Scientist: The target is a MarR-family DNA-binding transcriptional regulator from Micrococcales, possibly just one domain of it. Its sequence is MAANRPIGFWLRLVDGLINEQFDATVEEHGVTRRQWQIMNVLAEAPATAAELNESLKPFFTQTAEESSAEHLDELLESNWITDDDGKYSLTELGRKSLTLLGDVVDRNRKQVTEGVSDREYEATLDVLQRMARNLGWEG

The starting antibody Fv is VH: EVQLQQSGPELVKPGASVKVSCKASGYTFTDGIIYWVKQNHGESLEWIAYIVPESGSSFYNQKFQGKATVTLDKSSSTAFMHLNSLTSEDSAVYYCARSQFLLGFWGQGTLVTVSA VL: QAVVTQESALTTSPGETVTLTCRSSTGRSISRYAVNWVQEKPDHLFSGLIGVRNKRNPGVPARFSGSLTGDKAVLTITGAQTEDEAIYFCALNHRFQWVFGGGTKLTVL

Where is the site?

Colleague: On a mostly helical surface, including a loop at Gly30 to Thr32. Numbering runs sequentially along each chain, without an antibody scheme, and residues with no chain label are the target's. Every structure and binding effect here is computed, not measured.

Scientist: What does heavy-chain Gly32Asp + light-chain Ala34Leu do, in CDR-H1 and L1?

Colleague: It scores below the starting design. The aspartate gains a salt bridge to Arg107, and leucine packs on Glu28 as alanine does, but light-chain Val52 loses Glu27. The larger side chains may fit less well.

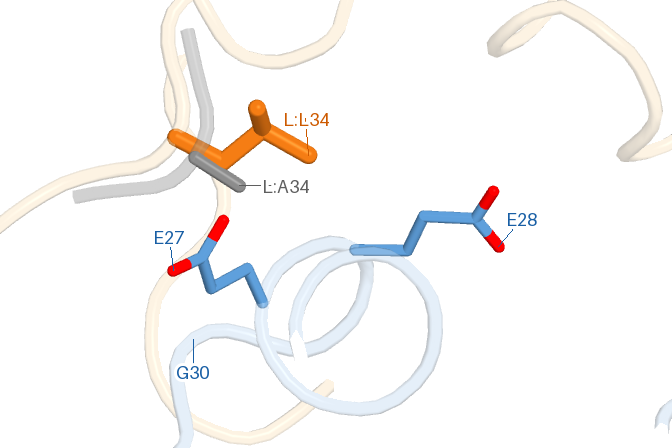
Light-chain Ala34Leu near Glu27, Glu28 and Gly30, with the old side chain gray, the new one orange and target residues blue. Only one of the repeated predictions is pictured each time, with dashes for its possible hydrogen bonds; the discussion ignores those that don't recur across predictions.

Scientist: And heavy-chain Tyr50His + Ser58His, in CDR-H2?

Colleague: Computed binding holds level, so the start stays. Before and after, these positions only graze the target, around Leu100 and Lys96.

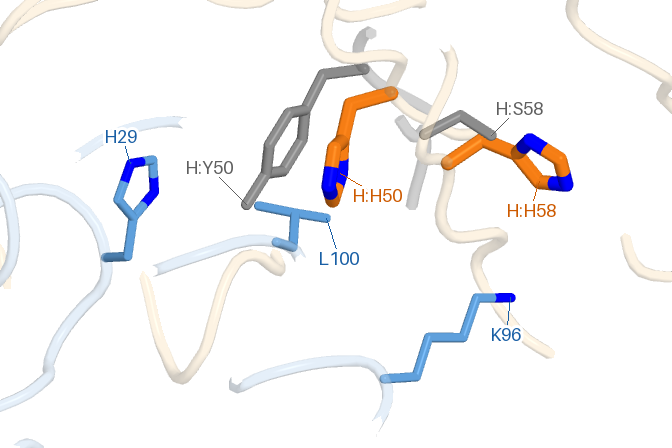
Heavy-chain Tyr50His + Ser58His with His29, Lys96 and Leu100.

Scientist: Heavy-chain Asp31Trp + Ser55Asn + Gln100Leu + light-chain Arg28His?

Colleague: That is predicted to be harmful. Tryptophan packs on Gln111 and Glu114, and asparagine keeps the Asp103 contact. However, hydrogen bonds to Arg107 and Gln111 vanish, as do the CDR-L1 arginine's salt bridges to Glu74 and Glu77. Packing may not repay those polar losses.

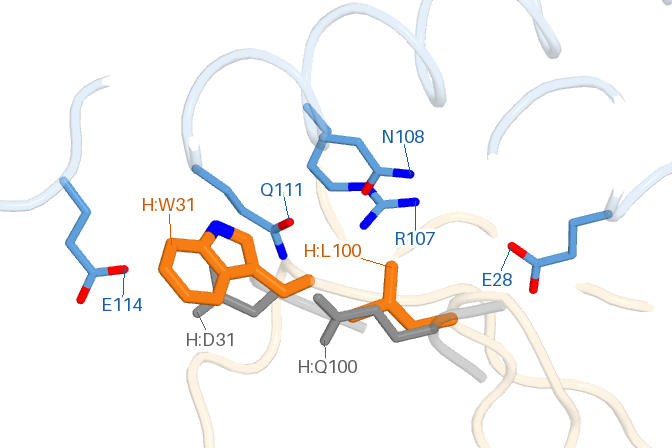
Heavy-chain Asp31Trp + Gln100Leu with Glu28, Arg107, Gln111 and Glu114.

Scientist: What about heavy-chain Gln100His + Leu102Tyr, in CDR-H3?

Colleague: Computed binding goes up, making this the best design so far. Glutamine's hydrogen bond to Gln111 gives way to one from the histidine's backbone to Glu28, and heavy-chain Thr30 reaches Arg107. Tyrosine, like leucine, only brushes Glu28. The loop may sit better, but neither change is tested alone.

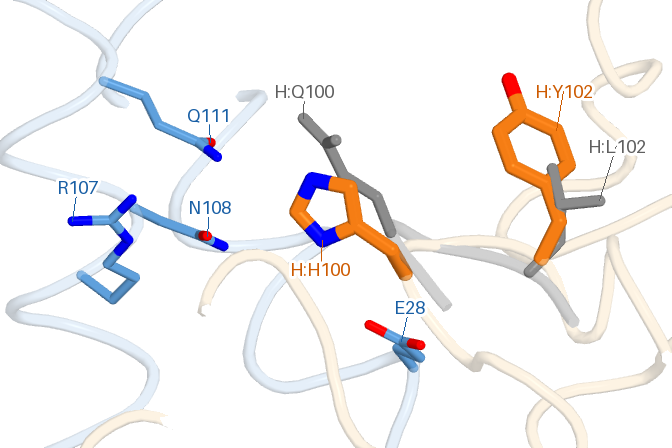
Heavy-chain Gln100His + Leu102Tyr with Glu28, Arg107 and Gln111.

Scientist: From there, heavy-chain Asp31Thr + Phe101Met + Tyr102Phe + light-chain Phe96Trp?

Colleague: The calculation disfavors it. Threonine loses aspartate's salt bridge to Arg107 and hydrogen bond to Gln111, a possible cause. The others keep their contacts, including the CDR-L3 ring's packing on His29, Trp80, Leu100 and Leu101.

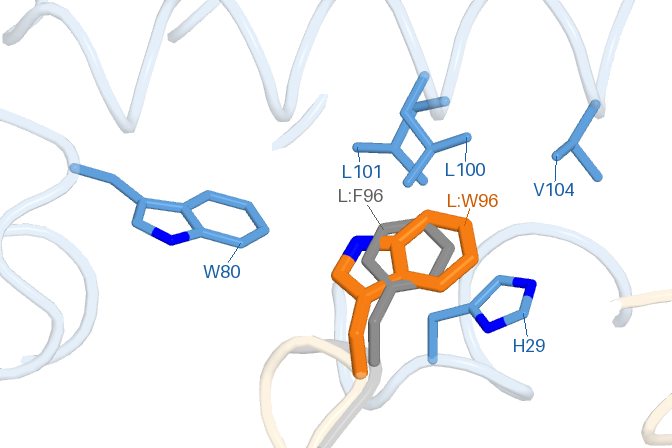
Light-chain Phe96Trp among His29, Trp80, Leu100 and Leu101.

Scientist: Heavy-chain His100Gln + light-chain Phe96Ser?

Colleague: It is predicted to destabilize the complex. Glutamine trades the Glu28 bond for Asn108 and Gln111. Serine keeps the backbone hydrogen bond to His29 but loses all the ring's packing, probably leaving a hydrophobic patch uncovered.

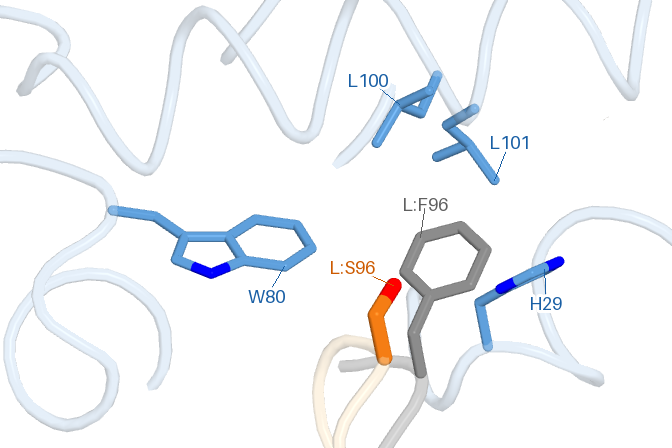
Light-chain Phe96Ser facing His29, Trp80, Leu100 and Leu101.

Scientist: How about heavy-chain Phe59Glu + Ser99Lys + light-chain Arg53Asn + Arg95Trp?

Colleague: That scores far below the best design so far. Glutamate pairs with Lys96 but gives up Leu100, and CDR-H3 loses its packing on Ala24 and Thr25. Tryptophan adds hydrophobic contacts, yet removing the arginines breaks salt bridges to Asp23, Glu27 and Glu74. Any of these losses could contribute.

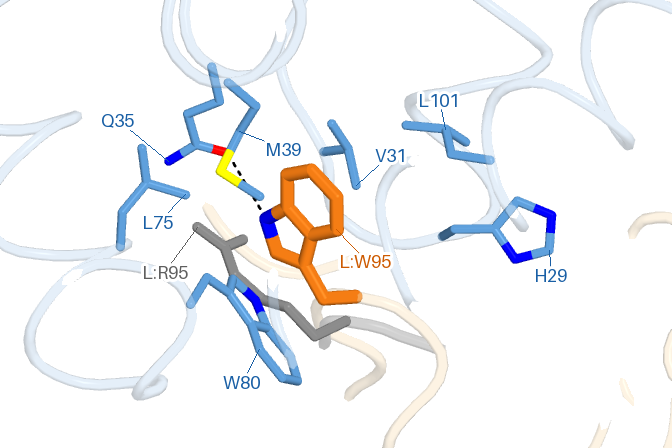
Light-chain Arg95Trp with Val31, Gln35, Met39, Leu75 and Trp80.

Scientist: Heavy-chain Val52Ile + light-chain Arg95His, in CDR-H2 and L3?

Colleague: The pair is predicted to be helpful and becomes the best design so far. Isoleucine packs on Leu100 as valine does. Histidine forgoes the Glu74 salt bridge but adds packing on Val31 and Leu75 and a hydrogen bond to Ser78, while neighboring light-chain His94 engages Glu74. A compact polar ring plausibly suits this mixed pocket, though the credit is shared.

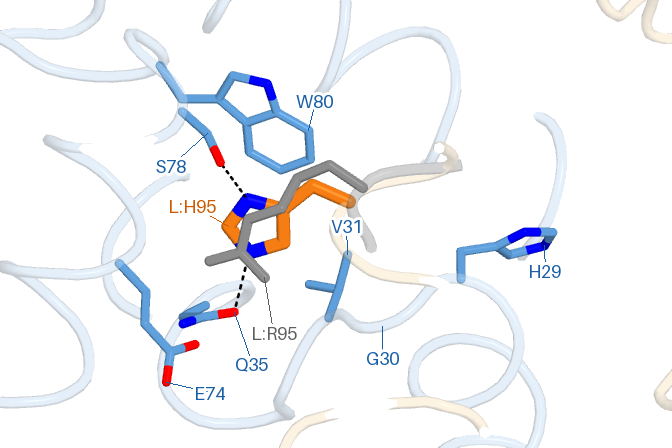
Light-chain Arg95His with Val31, Gln35, Glu74, Ser78 and Trp80.

Scientist: Building on that, heavy-chain Ser55Gly + light-chain Lys55Arg?

Colleague: It is predicted to be harmless, without gain, and is not kept. Glycine drops the hydrogen bond to Asp103, but heavy-chain Ser57 picks one up. In CDR-L2, arginine preserves lysine's salt bridge to Glu20.

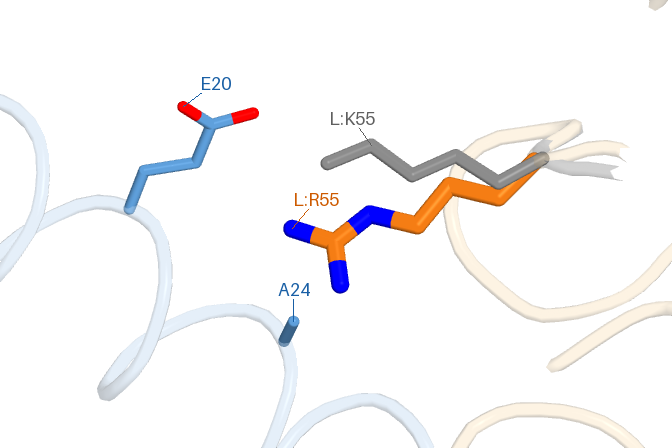
Light-chain Lys55Arg beside Glu20 and Ala24.

Scientist: And heavy-chain Thr30Asp + Ser58Gln?

Colleague: The calculation has no clear preference, so neither carries forward. The CDR-H1 position still bonds to Arg107, now through its backbone. Glutamine loses a backbone bond to Lys96, perhaps offset by heavy-chain Ser57 reaching Asp103.

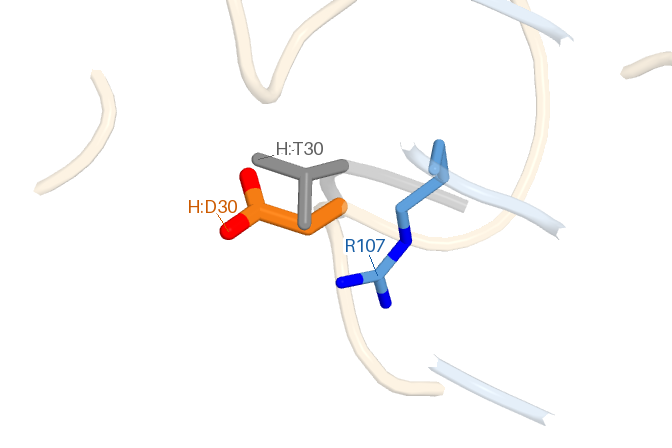
Heavy-chain Thr30Asp beside Arg107.

Scientist: Heavy-chain Phe101Asn + light-chain His95Asn?

Colleague: Computed binding goes down sharply. Both asparagines keep backbone bonds, but the first loses packing on Ala24, Thr25 and Asn108, and the second loses Val31, Gln35, Glu74 and Leu75. CDR-H1 also lets go of Arg107. Smaller side chains may leave gaps.

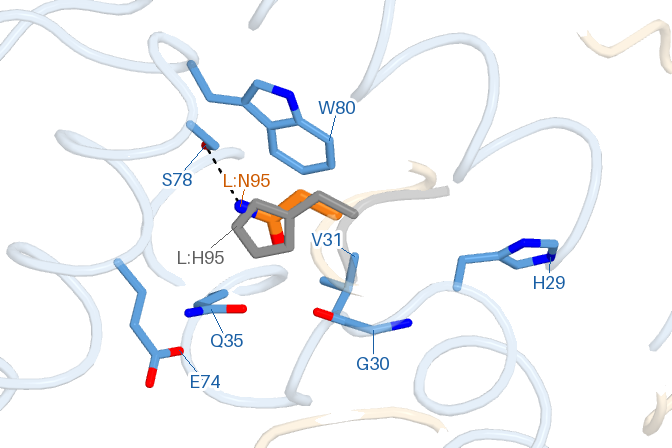
Light-chain His95Asn with Val31, Gln35, Glu74, Ser78 and Trp80.

Scientist: What of heavy-chain Ile33Asp + Ser57Asn + Ser58Thr + Tyr102Gly?

Colleague: It is predicted to stabilize the complex and is now the best design so far. In CDR-H1, aspartate exchanges isoleucine's packing on His29 for a salt bridge to Arg107, which heavy-chain Thr30 and Asp31 release. Asparagine turns a glancing contact with Asp103 into a hydrogen bond. Threonine keeps the Lys96 backbone bond, and glycine replaces a barely engaged ring. Better polar pairing may explain the group's gain.

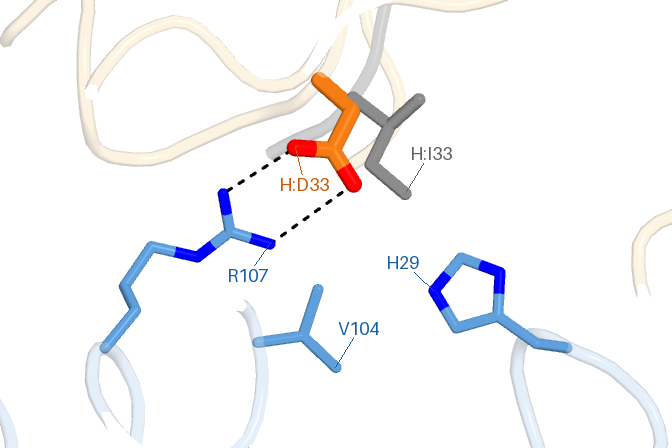
Heavy-chain Ile33Asp with His29, Val104 and Arg107.

Scientist: On that design, light-chain His95Lys + Phe96Asn?

Colleague: The variant is disfavored. Lysine forms a salt bridge to Glu74 but loses Val31 and the Ser78 hydrogen bond. Asparagine bonds to His29 yet abandons the packing on Trp80, Leu100 and Leu101. Polar contacts seem a poor replacement there.

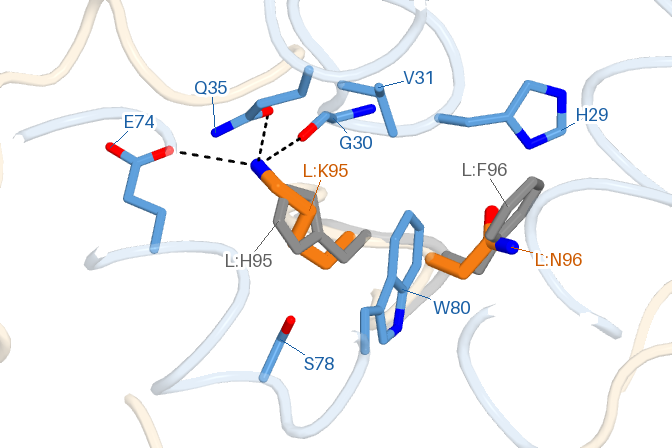
Light-chain His95Lys + Phe96Asn with His29, Val31, Glu74, Ser78 and Trp80.

Scientist: Heavy-chain Phe101Gly + light-chain His95Phe?

Colleague: It scores about level and is set aside. Glycine gives up Ala24 and Thr25, while phenylalanine fills histidine's pocket without the hydrogen bonds to Gln35 and Ser78. That suggests ring shape matters in this pocket, and the CDR-H3 ring may be dispensable.

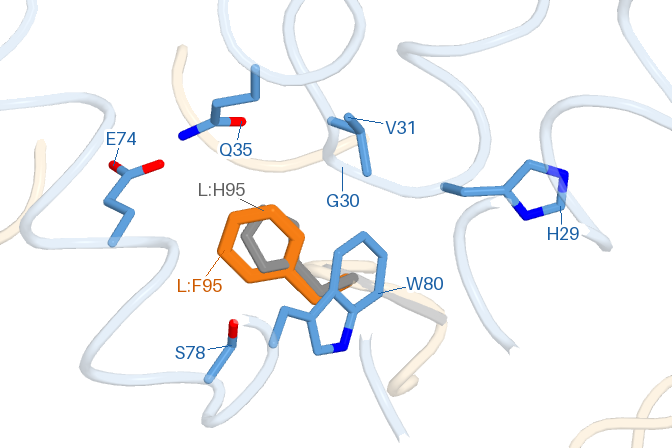
Light-chain His95Phe with Val31, Gln35, Glu74, Ser78 and Trp80.

Scientist: Heavy-chain Asp33Leu + Tyr35Arg + Phe101Tyr + light-chain Arg32Pro?

Colleague: This scores below the best design so far. Tyrosine adds hydrogen bonds to Thr25 and Asn108, and the new arginine only skims His29. Leucine and proline remove salt bridges to Arg107 and Glu74, which probably outweighs the additions.

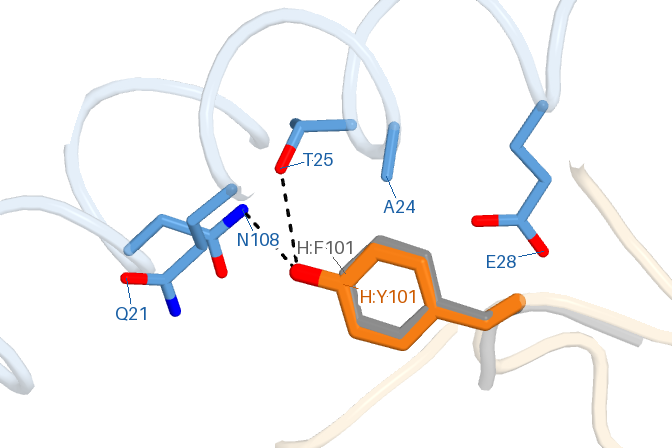
Heavy-chain Phe101Tyr with Ala24, Thr25, Glu28 and Asn108.

Scientist: And heavy-chain Phe101Lys + light-chain Phe96Ser?

Colleague: Computed binding goes down. Backbone bonds to Glu28 and His29 survive, but both rings' packing disappears. Since the heavy-chain ring can go in another variant without net cost, the light-chain loss is the likelier cause.

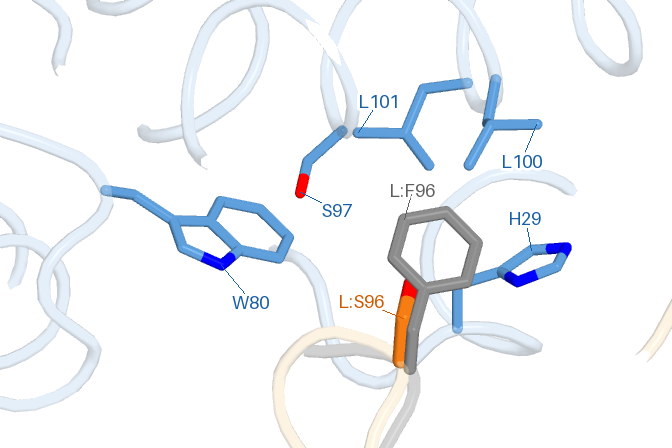
Light-chain Phe96Ser with His29, Trp80, Ser97, Leu100 and Leu101.

Scientist: Heavy-chain Asp31Lys + Tyr50Phe + Phe101Asn + light-chain Val52Ile?

Colleague: The predicted effect is neutral, so it is not adopted. Lysine pairs with Glu114, phenylalanine packs on Leu100, and isoleucine adds Glu27, perhaps balancing asparagine's loss of Ala24 and Thr25. This hints that light-chain His95Asn drives the earlier sharp drop, though the backgrounds differ.

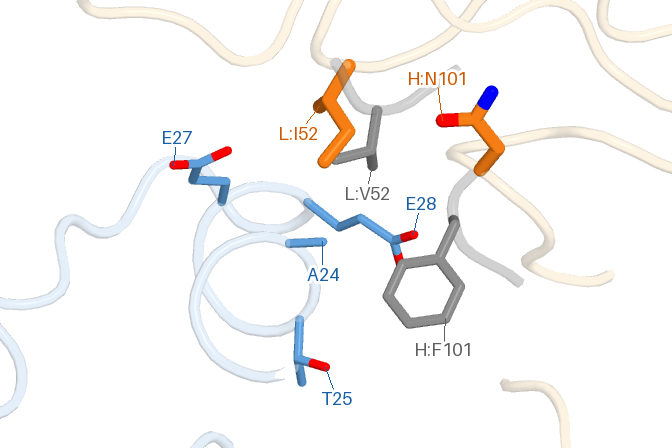
Light-chain Val52Ile + heavy-chain Phe101Asn with Ala24, Thr25, Glu27 and Glu28.

Scientist: Which design is best overall?

Colleague: The one with heavy-chain Ile33Asp + Val52Ile + Ser57Asn + Ser58Thr + Gln100His + Leu102Gly + light-chain Arg95His. It scores far above the start, with a confidently predicted interface. Its sequence is VH: EVQLQQSGPELVKPGASVKVSCKASGYTFTDGDIYWVKQNHGESLEWIAYIIPESGNTFYNQKFQGKATVTLDKSSSTAFMHLNSLTSEDSAVYYCARSHFGLGFWGQGTLVTVSA VL: QAVVTQESALTTSPGETVTLTCRSSTGRSISRYAVNWVQEKPDHLFSGLIGVRNKRNPGVPARFSGSLTGDKAVLTITGAQTEDEAIYFCALNHHFQWVFGGGTKLTVL

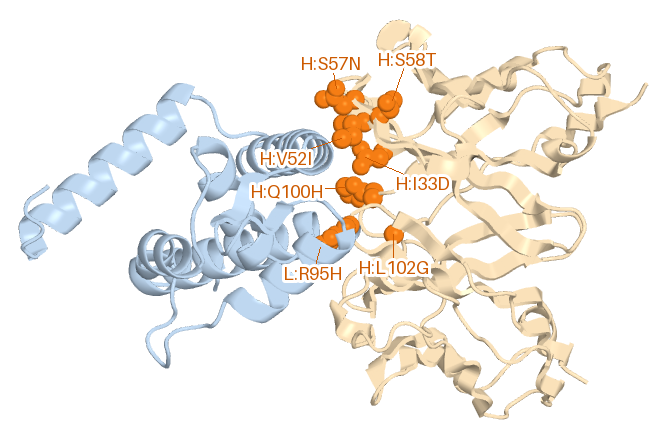
The final complex, with the target pale blue, the binder pale orange and side chains that differ from the start as orange spheres.

Scientist: So what does this target want from a binder?

Colleague: The predictions favor two CDR-L3 rings, with backbone bonds to His29: light-chain Phe96 against Trp80, Leu100 and Leu101, and light-chain His95, or perhaps phenylalanine, between Val31, Leu75 and Ser78. Around them, they favor positive light-chain side chains at 28, 32, 53 and 55, facing the target's acidic residues. On the heavy chain, they favor Asp33 opposite Arg107, hydrogen-bond donors near Asp103, and hydrophobic Ile52 and Phe59 on Leu100, while positions 58, 101 and 102 look tolerant.

Because the changes come in groups, these preferences are inferences. The calculations argue against small polar residues in place of the CDR-L3 rings, and against trading away salt bridges just to add bulk.